# Minibinder design against a ShKT domain-containing protein

The target was a ShKT domain-containing protein from unclassified Deltaproteobacteria, and the sequence used may represent just one of its domains. The site lay mainly on helices, with adjoining loops.

Target sequence: MLLGGSQKSAEQVVVSERSKIHGIAQSLGLSDGTAAMVSGATRHSCLETCQLKDDLCRSSDTICDIAKQHHDAEFSDTCLWASTLCTEAKDSCRRCEP

Starting 73-residue minibinder: MIKDIQANLDGPFKTLVAQYENDSYILAWAMKGDDGEISANVGFFGMTEKEAKERYEDAIELLERLIEIVKKQ

A model of the two together, with the target as the first chain:
Amino acid sequence: MLLGGSQKSAEQVVVSERSKIHGIAQSLGLSDGTAAMVSGATRHSCLETCQLKDDLCRSSDTICDIAKQHHDAEFSDTCLWASTLCTEAKDSCRRCEP
Amino acid sequence: MIKDIQANLDGPFKTLVAQYENDSYILAWAMKGDDGEISANVGFFGMTEKEAKERYEDAIELLERLIEIVKKQ
């Protein structure tokens, strides 16, 4: 996990990683459970799709690590949500590859 | 009022978040594709359509900043 030039609390990190997951999910056309006001999914090559999957799942792992360390119910719910999207992203990458 | 601006620049998919005091936020995202072209977009989260309209200029500025960051890679 990279922290920027400023210190970030665990909550700030989870918000940042959750937001990244929302962006990737929107780009891949996955359902992230929100009514976001974003025009359409972006078309991606197979290589890009699988790179996005790697990034999304890394963000998911970060959230879940934080949830484990803090034993916080809200972080744990976010971890579950993020893990579900990681699984969906993996399916998207797999479907793109022959 | 924007309460905080956060960047996540790790990896090829980069984000900027402008978070407002009521926990609504604008998210810009971008990546450079394998053909060298930049793919970028912006979204409004946790706010009404009226609020999003009022914040359109903030969204464009956030998106333009992120595109410049990606171009400098």

In the starting model, binder Phe13 lay against target Lys20, Gly23, Ile24, Ser27 and Leu52, while binder strands and loops covered the surrounding surface. Each round mutated the running best binder and was judged against it. All structures and effects came from calculations on the modelled interface, with nothing measured in the laboratory.

## The Lys20 loop and neighbouring strands

Round 1 put glutamate in place of Asp10 and lysine in place of Gln19, and predicted affinity was lower. Asp10, in a loop, had hydrogen-bonded to target Lys20 through a backbone contact, while Gln19 only grazed target Val15. The variant had no reliable pose, leaving the cause open.

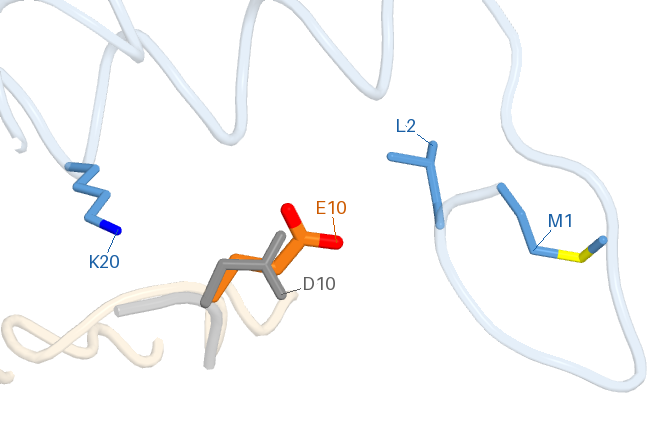
Glutamate in place of Asp10 near target Lys20, with the old side chain gray, the new one orange and target residues blue. Dashes in these pictures mark polar contacts in a single prediction; the text follows the consensus of the predictions, so the two can differ.

Round 2 combined glutamate in place of Asp10, leucine in place of Pro12 and valine in place of Phe13. Predicted affinity fell, and the binder could not be placed confidently. Pro12 had rested on target Asp55. Valine may have been too short to cover the patch beneath Phe13, though it was not tested alone.

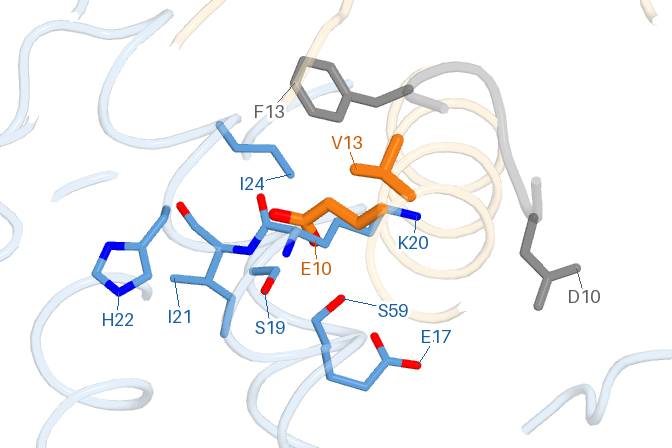
Valine in place of Phe13 and glutamate in place of Asp10, laid onto the earlier pose near target Lys20 and Ile24.

With threonine in place of Gln6 and glycine in place of Tyr25, round 3 left predicted affinity about the same. Position 6, on the first strand, still only brushed the target. Position 25, on the third, lost its faint contact with target Ser19 and His22. The pose changed, and the starting design was kept.

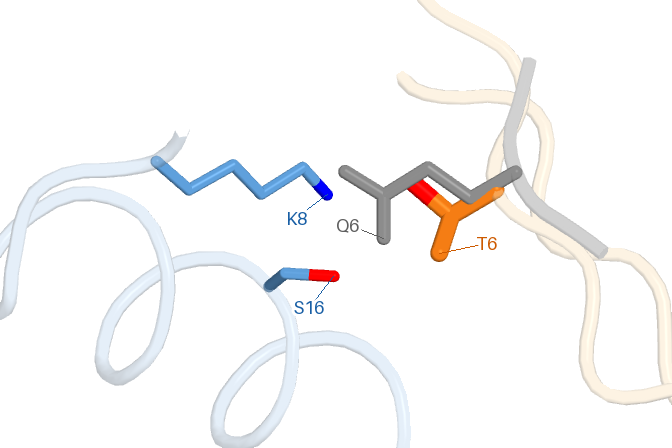
Threonine in place of Gln6 near target Lys8 and Ser16, with the old binder laid onto the new pose.

Arginine in place of Gln19 and phenylalanine in place of Asn41 gave lower predicted affinity in round 4. Both original residues were marginal to the interface, with Asn41 on the fourth strand skimming target Val38, Ser39 and Gly40. No dependable pose emerged to explain the drop.

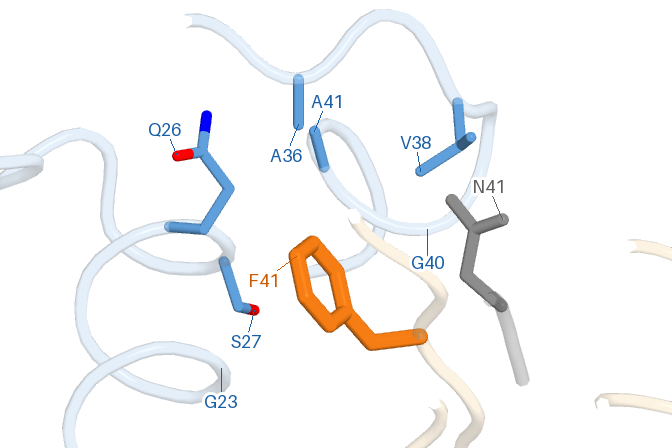
Phenylalanine in place of Asn41 near target Val38 and Gly40.

Round 5 tried isoleucine in place of Leu27, with essentially unchanged predicted affinity. Both side chains packed against target Ser19 and His22, suggesting that this third-strand position accepted either branching pattern. Leucine stayed.

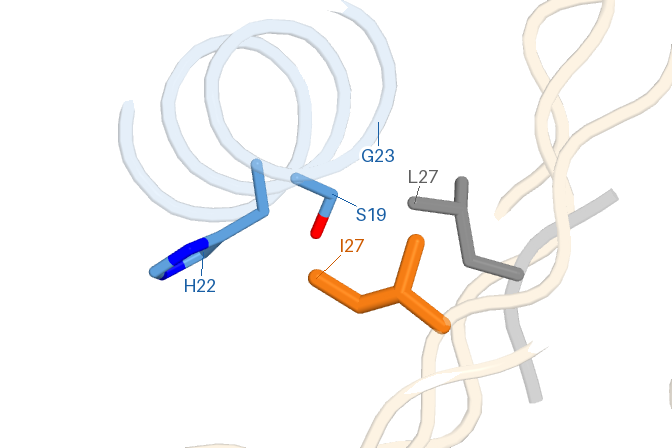
Isoleucine in place of Leu27 beside target Ser19 and His22.

## The surface around Glu48

Round 6 introduced serine in place of Asp10 and glutamate in place of Asp34, and predicted affinity was higher. Ser10 preserved the backbone hydrogen bond to target Lys20. In another loop, Glu34 kept the hydrogen bonds to target Ser45 and Glu48 and the packing on Leu47, but its charge no longer sat close to Glu48. The longer side chain may have eased repulsion, although neither mutation was isolated. Both entered the running best.

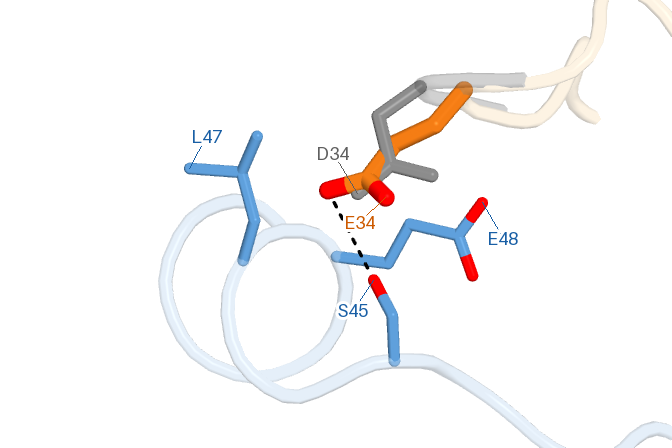
Glutamate in place of Asp34 beside target Ser45, Leu47 and Glu48.

In round 7, tyrosine in place of Met31 lowered predicted affinity. The third-strand methionine had fitted against target His44, Glu48 and Leu52, whereas the variant found no convincing pose. A rigid ring probably suited this space less well than a flexible chain.

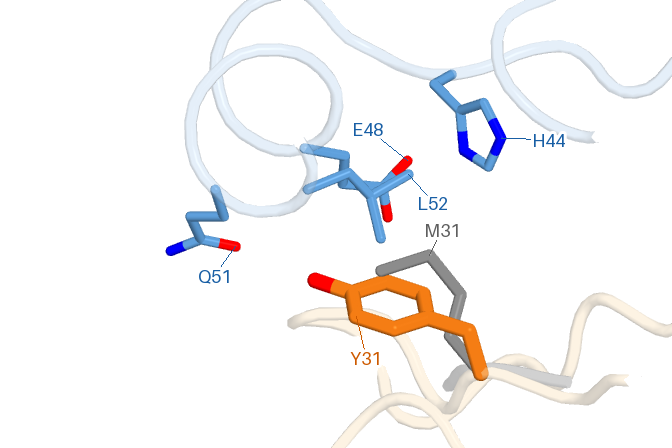
Tyrosine in place of Met31 among target His44, Glu48, Gln51 and Leu52.

## The first strand and central patch

Round 8 placed tyrosine in place of both Gln6 and Phe13, and lysine in place of Glu49. Predicted affinity was far lower, with no trustworthy pose. Gln6 had been peripheral, Phe13 central, and the helical Glu49 had leaned on target Met37. Their separate effects could not be resolved.

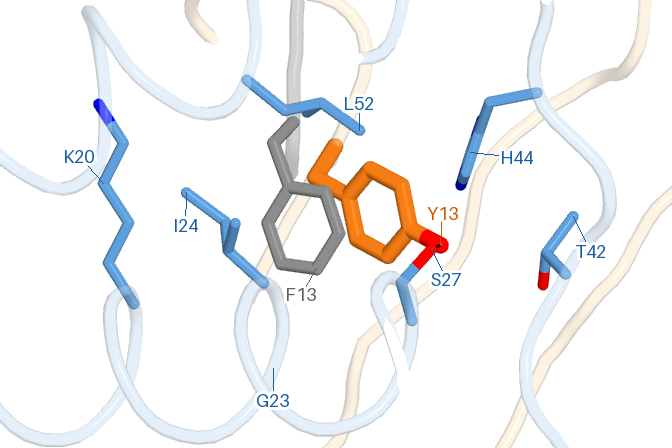
Tyrosine in place of Phe13 near target Lys20, Gly23, Ile24 and Leu52.

Asparagine in place of Ala7, in round 9, reduced predicted affinity. This first-strand alanine had scarcely reached target Lys8 and Ser16, so its contacts did not explain why the variant's placement became uncertain.

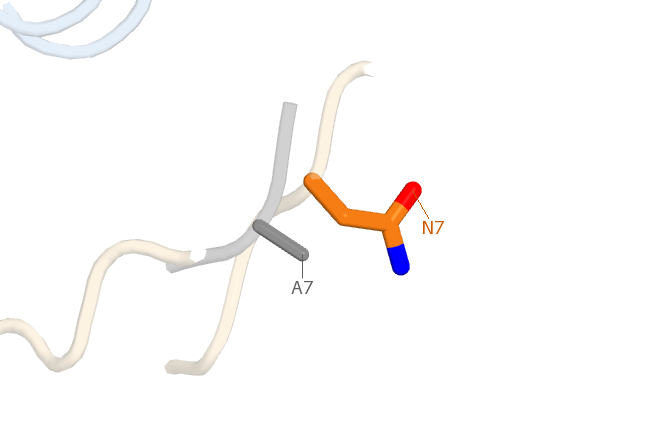
Asparagine in place of Ala7, with no target residue close enough to draw.

Round 10 brought methionine in place of Phe13, tyrosine in place of Trp29 and methionine in place of Gly43. Predicted affinity was far higher. Met13 retained packing on target Ile24 and Leu52 and made backbone hydrogen bonds to Lys20 and Asp55. On the third strand, Tyr29 still covered target Gly23 but gave up Gln26. On the fourth, Met43 packed against target Gln26 and Thr34, where glycine had offered no side chain.

Elsewhere, binder Asn8 gained a hydrogen bond to target Lys20, and binder Glu34 packed on target Glu48, bringing their charges close again. Binder Tyr25 and Asn41 lost hydrogen bonds to target His22 and Ser39, respectively. The new side chains may have fitted the surface better as a set, and all three were carried forward.

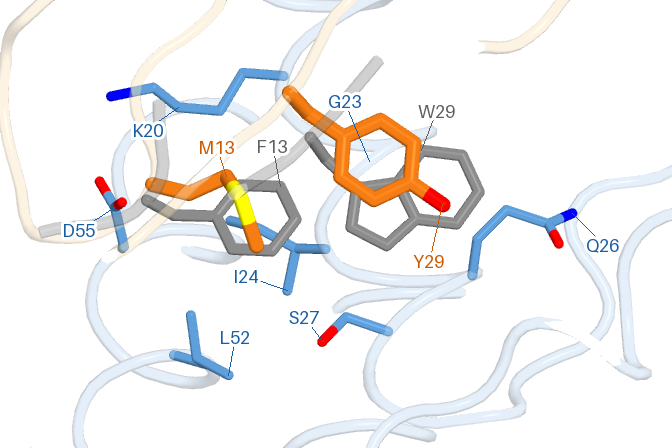
Methionine in place of Phe13 and tyrosine in place of Trp29 near target Lys20, Gly23, Ile24 and Leu52.

Round 11 used leucine in place of Ala7, glutamate in place of Asn8 and alanine in place of Ser10, and predicted affinity dropped sharply. Ala7 had no persistent contact, but Asn8 had hydrogen-bonded to target Ser16, Glu17 and Lys20, and Ser10 to Lys20. No pose was secure. Disrupting this polar network, with an added negative charge near Glu17, was a plausible cause.

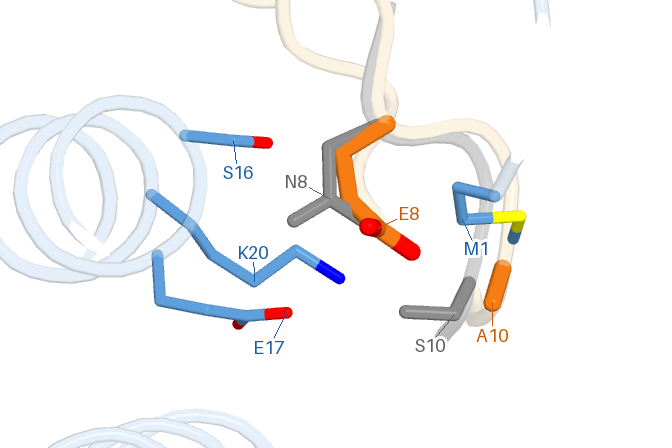
Glutamate in place of Asn8 and alanine in place of Ser10, laid onto the earlier pose near target Ser16, Glu17 and Lys20.

For round 12, leucine in place of Gln6 raised predicted affinity. Glutamine had packed on target Gln12, and leucine reached Val15 as well, probably offering it a better nonpolar partner. Binder Asp4 gained a hydrogen bond to target Gln12, while binder Ser10 lost one to Lys20. This became the running best.

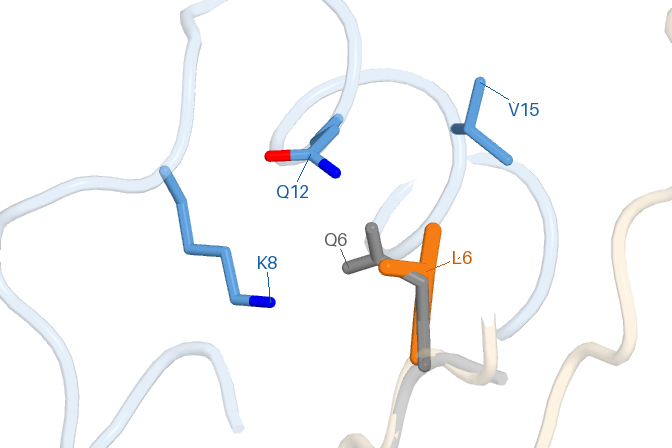
Leucine in place of Gln6 beside target Gln12 and Val15.

## The third strand and surrounding contacts

Round 13 paired glutamate in place of Tyr25 with serine in place of Met47, and predicted affinity was much lower. Tyr25 had by then been hydrogen-bonding to target Arg18, while the loop residue Met47 had no lasting target contact. The variant could not be positioned reliably.

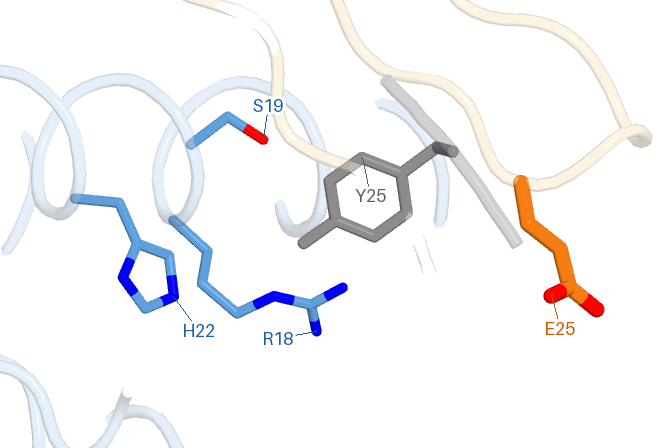
Glutamate in place of Tyr25, laid onto the earlier pose near target Arg18, Ser19 and His22.

Glutamine in place of Asp4, leucine in place of Pro12 and asparagine in place of Arg55 left predicted affinity roughly level in round 14. Gln4 maintained the hydrogen bond to target Gln12. Pro12 had packed on target Gln51, Leu52 and Asp55, whereas leucine packed on Glu48 and Leu52, with a backbone hydrogen bond to Asp55. Binder position 55, in a helix, made no steady contact either way. None was adopted.

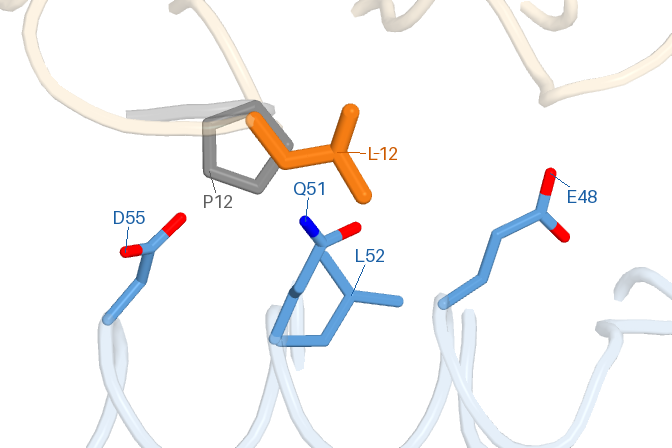
Leucine in place of Pro12 near target Glu48, Gln51, Leu52 and Asp55.

Round 15 tested tryptophan in place of Leu6, tyrosine in place of Asn8 and serine in place of Tyr29. Predicted affinity fell steeply, and no credible pose remained. The large rings may have crowded the first strand's contacts with target Gln12 through Lys20, while serine offered little to cover Gly23.

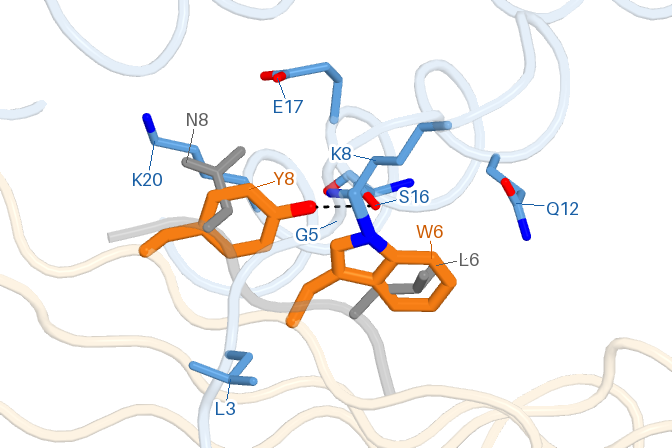
Tyrosine in place of Asn8 and tryptophan in place of Leu6 near target Gln12, Ser16, Glu17 and Lys20.

In round 16, glutamate in place of Tyr25 alone gave far lower predicted affinity. Although glutamate can pair with arginine, it lost the hydrogen bond to target Arg18 and found no steady partner. The pose shifted, parting binder Asp4 from target Gln12 and binder Pro12 from target Gln51 and Leu52. Glycine had been tolerated in round 3, in another background and pose, so the added charge may have mattered alongside the lost ring.

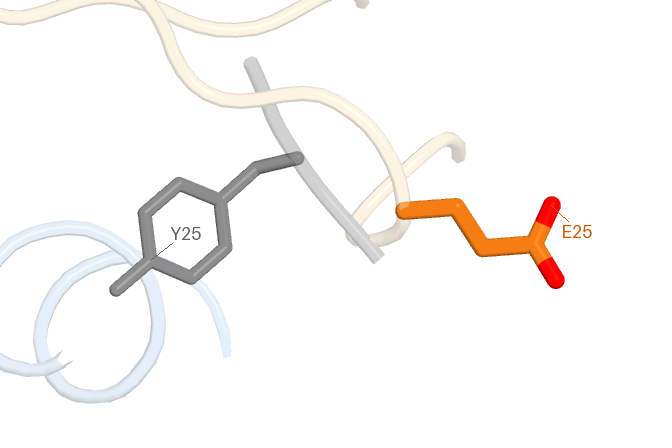
Glutamate in place of Tyr25, with the old binder laid onto the new pose and no target residue close enough to draw.

Round 17 set tyrosine in place of Met13, and predicted affinity was much lower. Tyrosine kept methionine's contacts and added others, including hydrogen bonds to the backbone of target Gly23 and Ile24. However, binder Asn8 lost its hold on target Lys20, and binder Pro12 left target Gln51. The bulkier, polar-tipped ring apparently made its contacts at its neighbours' expense.

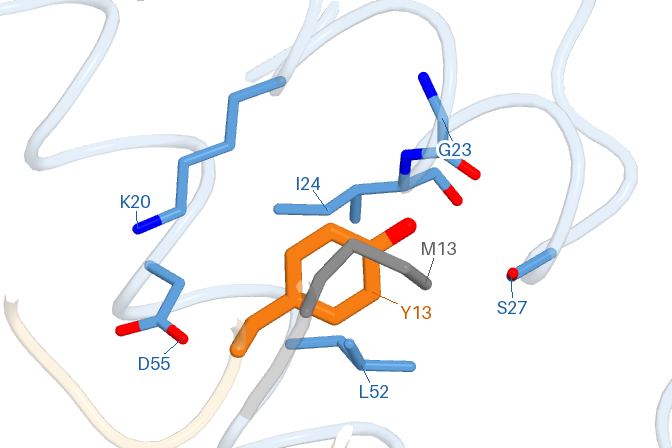
Tyrosine in place of Met13 among target Lys20, Gly23, Ile24, Leu52 and Asp55.

With glutamate in place of Tyr29, round 18 showed a large fall in predicted affinity. Glutamate still touched target Gly23 and added a hydrogen bond to Ser27, but binder Pro12, Tyr25 and Met43 lost contacts with target Leu52, Arg18 and Thr34, respectively. A broad ring probably covered the exposed helix at Gly23 better than a charged group.

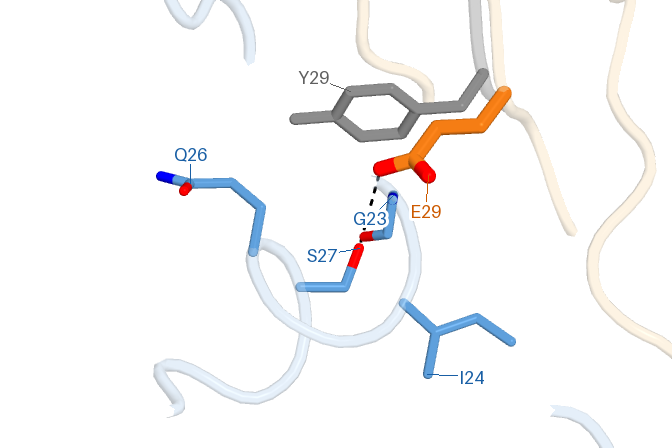
Glutamate in place of Tyr29 near target Gly23 and Ser27.

## What this target wants from a binder

The overall best came from round 12 and carried Leu6, Ser10, Met13, Tyr29, Glu34 and Met43. Its modelled interface was confident, and its predicted affinity was far higher than that of the starting design.

Final sequence: MIKDILANLSGPMKTLVAQYENDSYILAYAMKGEDGEISANVMFFGMTEKEAKERYEDAIELLERLIEIVKKQ

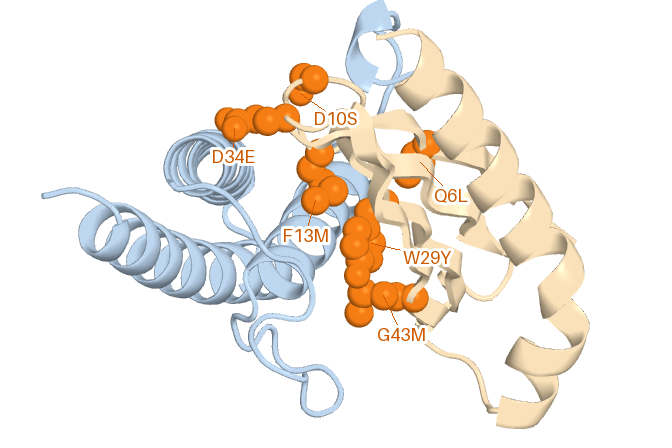
The final complex, with the target pale blue, the binder pale orange and side chains differing from the start as orange spheres.

The predictions favored nonpolar side chains of moderate size: binder Leu6 against target Val15, Met13 against Ile24 and Leu52, Met31 against His44 and Leu52, and Met43 against Gln26 and Thr34. Binder position 29 suited an aromatic ring over target Gly23, and position 27 accepted leucine or isoleucine. Support for Met13, Tyr29 and Met43 over the starting residues came from their joint introduction.

The favored polar contacts joined binder Asn8 and Ser10 to the region around target Lys20, binder Tyr25 to target Arg18, and binder Glu34 to target Ser45 and Glu48. The clearest mutations to avoid were tyrosine at binder positions 13 or 31, glutamate at 25 or 29, and asparagine at 7. An extra hydrogen bond did not raise predicted affinity when neighbouring contacts were lost with it.